The target was the flagellar assembly factor FliW from Clostridium acetobutylicum. Its site was built mostly from loops, with nonpolar side chains lying between a stretch rich in asparagine and glutamate and another bearing several lysines.

Target sequence: MKLETQYHGIIEYNENNIINLVKGMSGFENLKKFILVGIENNEVFSLFHSMEDKETAFIVSSPFYVKADYEVNLSEELVKELKIDSEKDVLIINTVNLSKDIKKMTTNLGAPIIININKHLGKQIIISDDEKMIKYPMIHS

The starting design was a minibinder of 70 residues: PKEIYEKLEKMLEEEEKKNHDSPAEFFEDIKKQLEKFAEENKDNEDVKKAVRLFISWIVILLIFNKFIFN

Folding the sequences together gives this model.
């Protein structure tokens, strides 16, 4: 299957790449169908692209890359909404704020996207409004 | 960690000074240098992590630069 995009060319995907958000991303609530695809030569970042708007995409990464002890408590309501049966269903990704200065790159650990990879369901949730979590540095020292 | 990223940034700066026929050639050349540095420091997890992030970041910059200029 192919997705035509404004800024990333034509992206090939299959059924396993499709994520249906039960509630759209903050600021993009009307966009509910996305693809999650890898980027060539890129072990850290992935592309989370709308299937409904050619211009809307997010660069995402694993929160565990920057914070190995990252935790998200999944409420019973969320587990039910996403039809989660096991820990193995769960993928967590976070949006990245890119910068031409690598030291200024941040990731939003305050608003993870929780994904059931087997049911193709996802939801962005808010777990912190702390600026240190919302703009979490990709590089720690 | 800070020292590692300073070294990687210097390697990138030196590579940027060279003439390349294409962005793909530039990327392959800097990637080879970064992977060699990681191999020389394969027992250092901070180096491995830093090199992975640095390569990934360069890829994104190259993608964004092409879209911005085109």
């Amino acid at each position: 299957m192919k997705l035509e995009t404004q800024y990333h060319g034509i992206i090939e995907y299959n059924e396993n790449n499709i994520i249906n958000l039960v509630k759209g991303m903050s600021g993009f609530e009307n966009l509910k169908k996305f693809i999650l695809v890898g980027i060539e030569n890129n072990e850290v970042f992935s592309l989370f692209h709308s299937m409904e708007d050619k211009e809307t995409a997010f660069i995402v990464s694993s929160p565990f890359y920057v914070k190995a002890d990252y935790e998200v408590n999944l409420s019973e309501e969320l587990v039910k909404e996403l039809k989660i049966d096991s820990e193995k269903d769960v993928l967590i990704i976070n949006t990245v704020n890119l910068s031409k200065d690598i030291k200024k790159m941040t990731t939003n650990l305050g608003a993870p996207i929780i994904i059931n990879i087997n049911k193709h369901l996802g939801k962005q949730i808010i777990i912190s409004d702390d600026e240190k979590m919302i703009k979490y540095p990709m590089i720690h020292s | 960690p800070k020292e590692i990223y300073e070294k990687l940034e210097k390697m990138l700066e030196e590579e940027e000074k060279k003439n390349h026929d294409s962005p793909a050639e530039f990327f392959e050349d800097i990637k080879k240098q970064l992977e060699k540095f990681a191999e020389e420091n394969k027992d250092n997890e901070d180096v491995k992590k830093a090199v992975r992030l640095f390569i990934s970041w360069i890829v994104i910059l190259l993608i964004f630069n092409k879209f911005i200029f085109n």

Every structure and outcome described here was computed, and none was tested in the laboratory.

The binder met the site mainly through its third helix. There, L53 lay among target F45, Y65, I102, M138 and I139, S56 hydrogen-bonded to the target loop from N42 to V44, and W57 rested against the target stretch from S99 to M105. This sequence served as the first working design, the best so far, from which variants were made and against which they were judged.

## Variant 1: positions 54 and 67

Changing F to Q at position 54 and F to W at position 67 left predicted binding about the same. In the third helix, glutamine only grazed target I102, against which the phenylalanine had packed. In the binder's terminal loop, tryptophan kept target Y7 and H8 and also reached A57 and I59. Gain and loss may have cancelled, and neither substitution was kept.

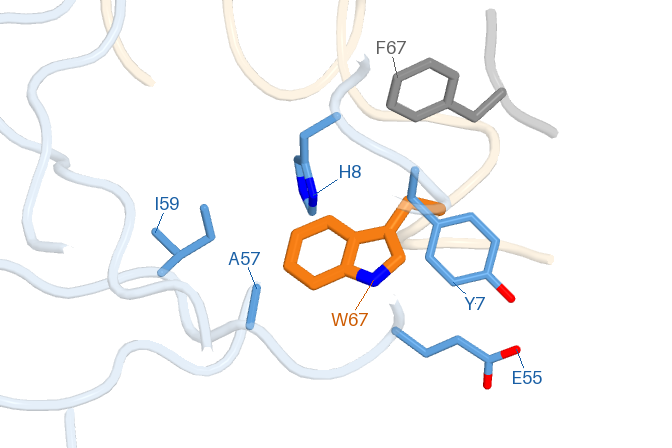
F to W at position 67, with the old binder laid onto the new pose, the old side chain in gray, the new in orange, and target residues including Y7, H8, A57 and I59 in blue. Only one of the repeated predictions is pictured each time, with dashes for its possible hydrogen bonds; a bond that most other predictions lack is treated as absent in the text.

## Variant 2: positions 27 and 67

The calculation was indifferent to F to M at position 27 combined with F to L at position 67. Binder F27, in the second helix, had touched target N41, and F67 had touched target Y7 and H8. Neither replacement held a steady contact, which suggested that these rings contributed little. The working design stayed as it was.

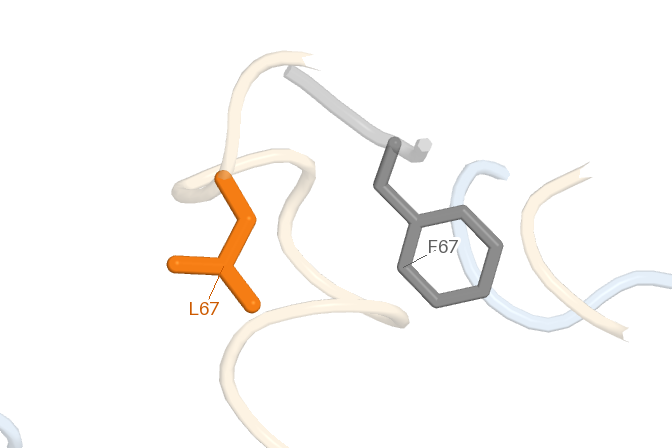
F to L at position 67, with the old binder laid onto the new pose and no target residue near enough to draw.

## Variant 3: positions 5 and 53

Y to W at position 5, with L to Y at position 53, gave a poorer predicted binder. Tryptophan in the first helix added a contact with target I102. Tyrosine touched target V44 and hydrogen-bonded to the Y65 backbone, but gave up leucine's broad nonpolar packing, while binder K49 lost its hold on target Y65. The longer, polar-tipped ring probably fitted this hollow badly.

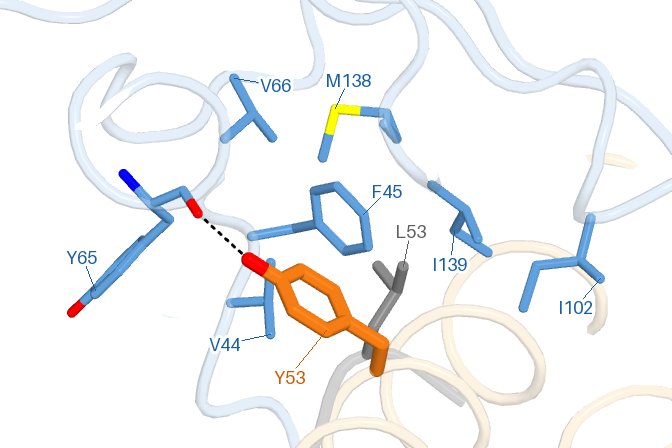
L to Y at position 53, among target V44, F45, Y65, I102, M138 and I139.

## Variant 4: positions 60 and 63

I to L at position 60, with I to M at position 63, gave a better predicted binder. Both sat in the third helix. Leucine retained target F45 and L98 and added I59. Methionine packed against target H8, I39 and L47, where isoleucine had only brushed the first two. Moving bulk away from the backbone plausibly let these side chains reach more nonpolar surface, although their contributions could not be separated. This variant became the working design.

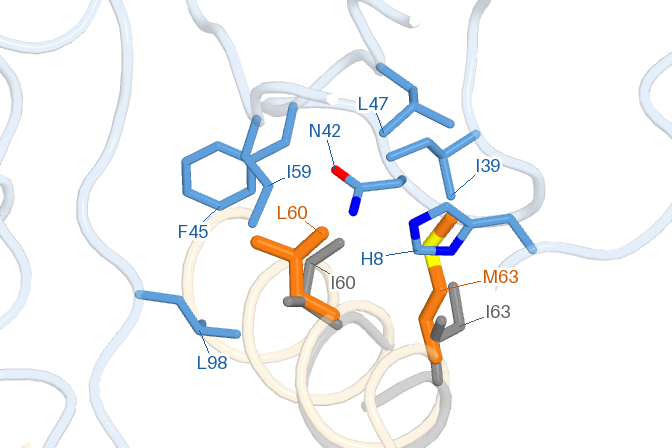
I to L at position 60 and I to M at position 63, beside target H8, I39, F45, L47, I59 and L98.

## Variant 5: positions 9 and 63

The calculation strongly disfavored E to K at position 9 together with M to T at position 63. Binder E9, in the first helix, had formed a salt bridge with target K103, despite lying near the like charge of D101. Lysine engaged neither. The short, polar threonine lost methionine's packing on target H8, I39 and L47. Either loss could have mattered, and a new bridge from binder E6 to target K103 did not compensate.

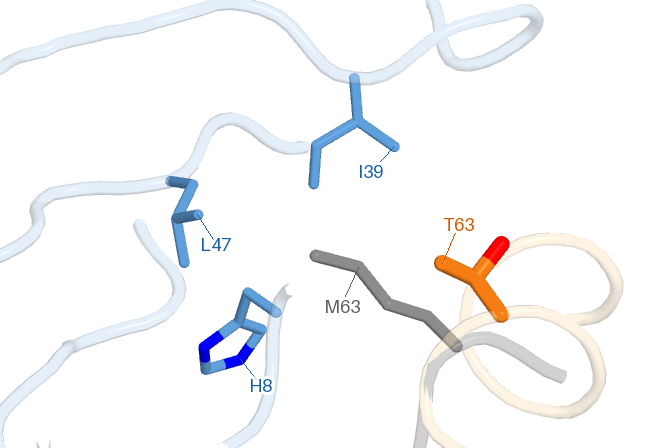
M to T at position 63, near target H8, I39 and L47.

## Variant 6: positions 59 and 66

With V to H at position 59 and K to E at position 66, the design was expected to be a weaker binder. Histidine exchanged valine's packing on target N41 for hydrogen bonds to N42 and the E40 backbone. In the terminal loop, packing on target K100 gave way to a backbone hydrogen bond, with no salt bridge. Binder F27 and R52 also lost packing, so the new polar bonds may not have repaid the disturbance.

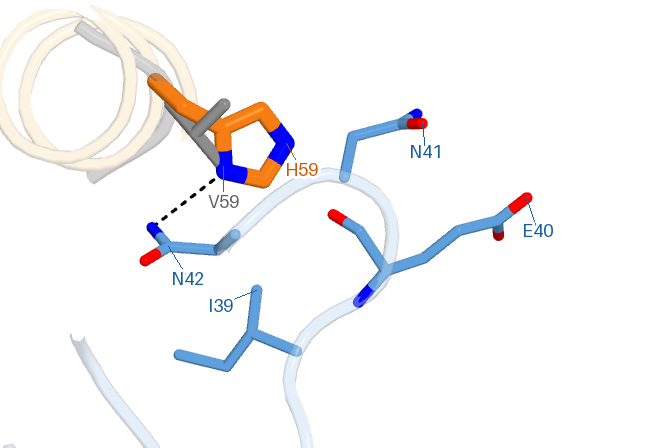
V to H at position 59, beside target I39, E40, N41 and N42.

## Variant 7: positions 53 and 56

L to V at position 53 and S to T at position 56 produced a far poorer predicted binder. The shorter valine scarcely reached leucine's nonpolar partners. Threonine kept a hydrogen bond to target N42 but lost serine's bonds to the backbone of E43 and V44, and the binder shifted on the site. Both new residues branch next to the backbone, which may have hindered the helix's close approach.

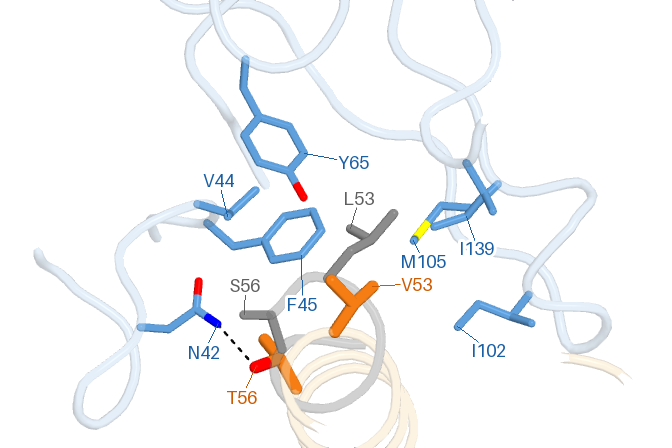
L to V at position 53 and S to T at position 56, with target N42, V44, F45, Y65 and I102.

## Variant 8: positions 2 and 57

After K to Y at position 2 and W to R at position 57, much weaker binding was predicted. Tyrosine, near the binder's amino terminus, gained packing on target I139 and S141. Arginine still touched target I102 and M105, but lost tryptophan's packing on K100 and D101, and bonded to the backbone of K100 instead of S99. A flexible cation was probably a poor replacement for a broad ring in this lysine-rich region.

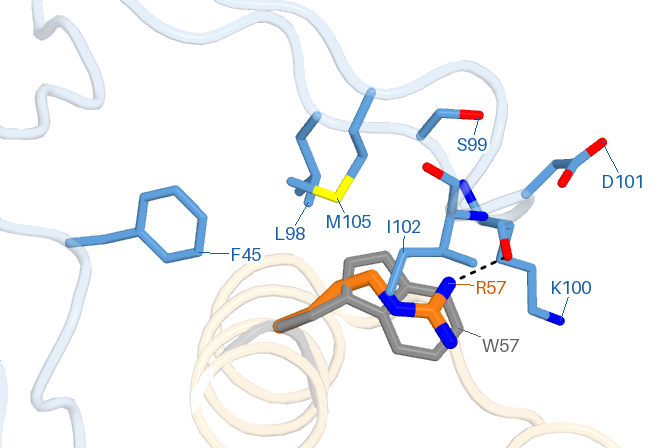
W to R at position 57, against target L98 through I102 and M105.

## Variant 9: positions 6, 16, 52 and 57

This variant combined E to D at position 6, E to K at position 16, R to K at position 52 and W to Y at position 57, and was disfavored by the calculation. Binder D6 gained a salt bridge to target K103, binder K16 made no steady contact, and binder K52 preserved the bridge to target E43. Tyrosine packed on target L98, I102 and M105 and added backbone hydrogen bonds, though it no longer lay against K100 and D101. These contacts did not clearly explain the decline.

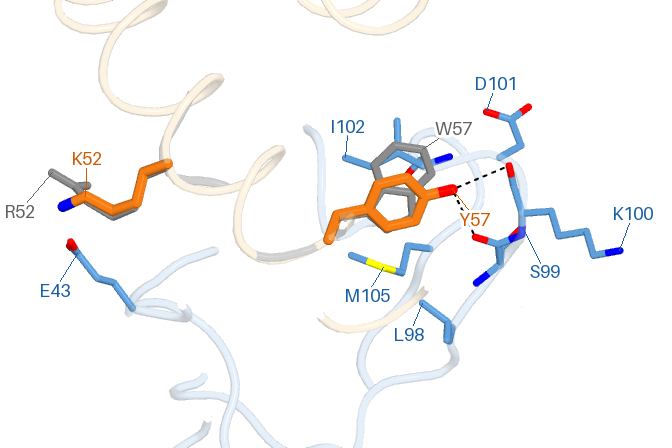
W to Y at position 57 and R to K at position 52, with target E43, L98 through I102 and M105.

## Variant 10: positions 56 and 59

Pairing S to T at position 56 with V to N at position 59 made a much poorer predicted binder. It could not be placed reliably on the target, so its contacts were unknown. Serine and valine had both faced the target loop from N41 to V44. Threonine at 56 had now accompanied a large decline twice, hinting that its extra methyl group lacked room, although it was never tried alone.

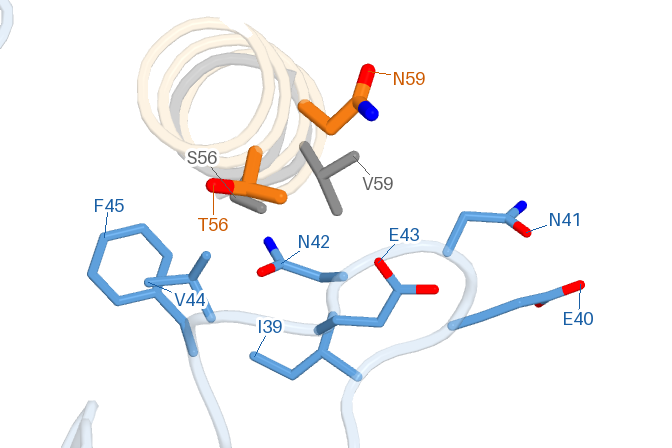
S to T at position 56 and V to N at position 59, with target I39 through F45.

## Variant 11: positions 49 and 66

K to V at position 49 and K to D at position 66 were slightly disfavored by the calculation. Valine, early in the third helix, kept packing and a backbone hydrogen bond with target Y65, but lost lysine's bond to that residue's backbone. Aspartate gave up the contact with target K100 despite its complementary charge. Such modest losses at the margins seemed consistent with the small effect.

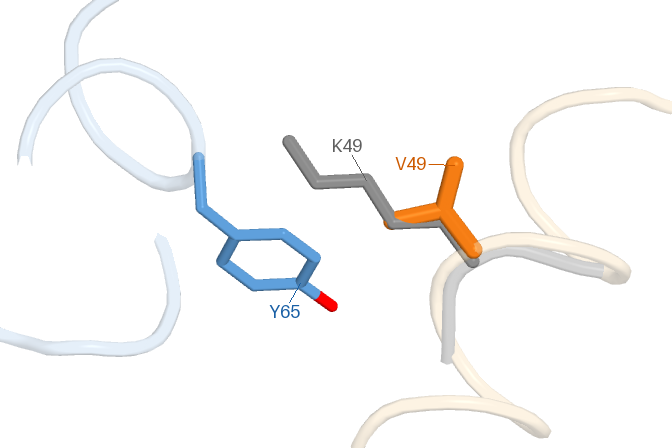
K to V at position 49, beside target Y65.

## Variant 12: positions 9, 52, 60 and 63

E to A at position 9, R to Y at position 52, L to Y at position 60 and M to I at position 63 together were expected to give a far weaker binder. No dependable arrangement of the complex emerged. The substitutions removed the charges that had paired with target K103 and E43, put a bulky phenol where leucine had fitted, and withdrew methionine's reach. Any of these could have contributed.

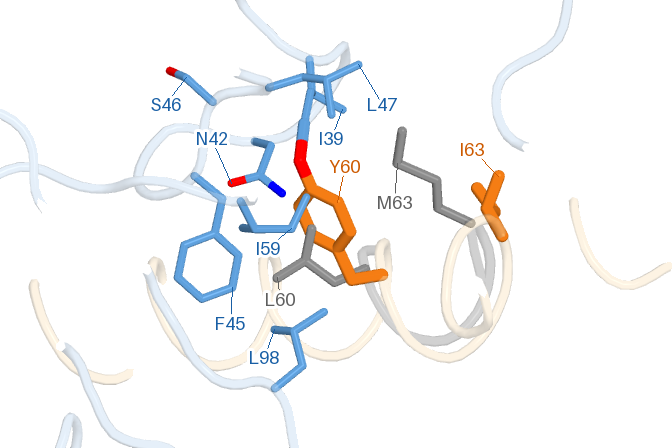
L to Y at position 60 and M to I at position 63, with target I39, F45, L47, I59 and L98.

## Variant 13: positions 53 and 59

The variant carrying L to I at position 53 and V to N at position 59 was a poorer predicted binder. Isoleucine, although the same size as leucine, only skimmed target V44, Y65, M105, M138 and I139, suggesting that shape mattered here as well as hydrophobicity. Asparagine replaced packing on target N41 with a hydrogen bond to its backbone. The salt bridge from binder E9 to target K103 also disappeared.

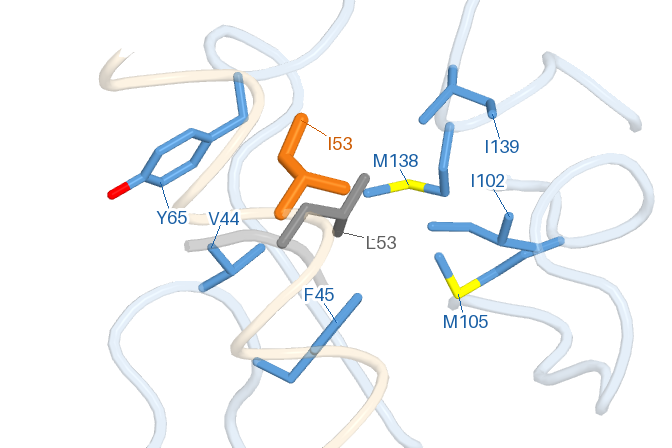
L to I at position 53, among target V44, F45, Y65, I102, M138 and I139.

## Variant 14: positions 8, 52, 59 and 63

L to M at position 8, R to K at position 52, V to A at position 59 and M to P at position 63 weakened predicted binding. Binder position 8 had no steady contact before or after, and K52 kept the salt bridge to target E43. Alanine hardly reached target N41, proline lost methionine's contacts, and the binder moved on the site. Lacking a backbone amide hydrogen, proline may also have unsettled the end of the helix.

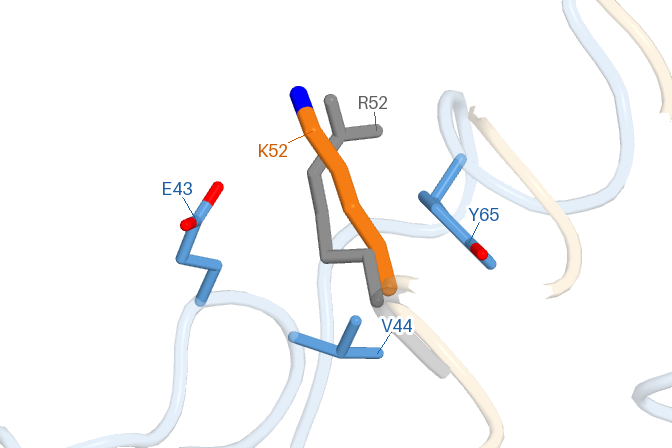
R to K at position 52, near target E43, V44 and Y65.

## Variant 15: positions 16 and 66

E to M at position 16 and K to L at position 66 were slightly favored by the calculation. Position 16, in the first helix, remained without a steady target contact. Leucine kept the packing on target K100 and added L98, plausibly extending the nonpolar interface while removing a positive charge beside a lysine. Both substitutions entered the working design.

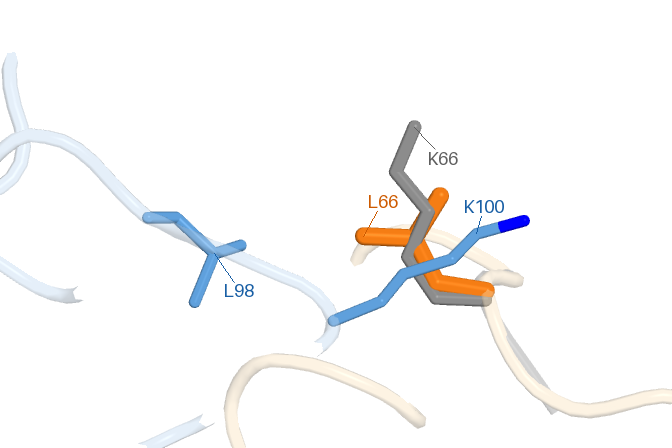
K to L at position 66, beside target L98 and K100.

## Variant 16: positions 24, 37, 49 and 65

A to K at position 24, F to Y at position 37, K to E at position 49 and N to G at position 65 yielded a slightly better predicted binder. Of these, only E49 steadily touched the target, packing against and hydrogen-bonding to Y65, the residue that lysine had also engaged. Positions 24 and 37 lay in the binder's second helix and position 65 in its terminal loop. The contacts offered no clear reason for the gain. All four substitutions were carried forward.

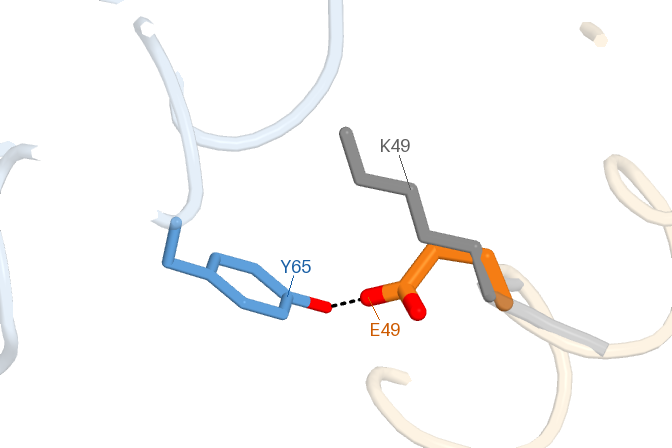
K to E at position 49, beside target Y65.

## The resulting design and the demands of the site

The best design overall was variant 16, which also carried the substitutions of variants 4 and 15. It was a far better predicted binder than the starting design, and its interface was modelled with confidence.

Final sequence: PKEIYEKLEKMLEEEMKKNHDSPKEFFEDIKKQLEKYAEENKDNEDVKEAVRLFISWIVLLLMFGLFIFN

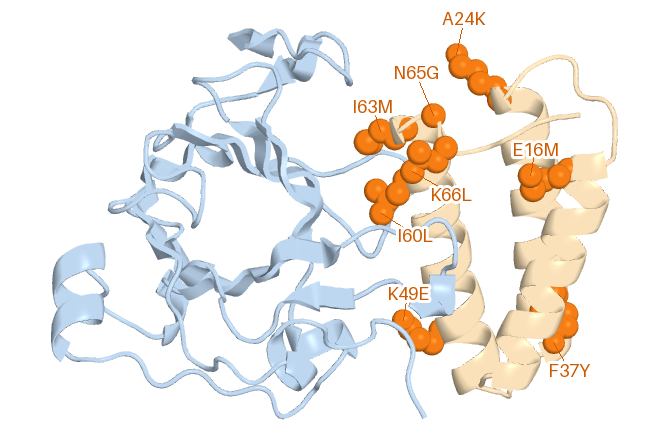
The whole final complex, with the target in pale blue, the binder in pale orange and the side chains that differ from the start as orange spheres.

The predictions favored a helix presenting closely fitted nonpolar side chains around a small polar anchor. Because substitutions always came in groups, the preference at each position remained an inference. The core comprised leucine at binder position 53 against target F45, Y65 and I102, serine at 56 bonded to the target's N42 loop, and tryptophan at 57 against the stretch from S99 to M105. Valine at binder position 59 covered target N41, while leucine at 60 and methionine at 63 extended the packing toward target I59, H8 and I39. At the rim, binder E9 and R52 paired with target K103 and E43, and leucine suited position 66. Binder positions 27, 49, 54 and 67 appeared more tolerant.

The calculation disfavored variants with an aromatic or beta-branched residue at binder position 53, threonine at 56, arginine or tyrosine at 57, a polar or smaller residue at 59, threonine or proline at 63, or an acid at 66. Added hydrogen bonds and salt bridges did not rescue variants that had given up close nonpolar packing.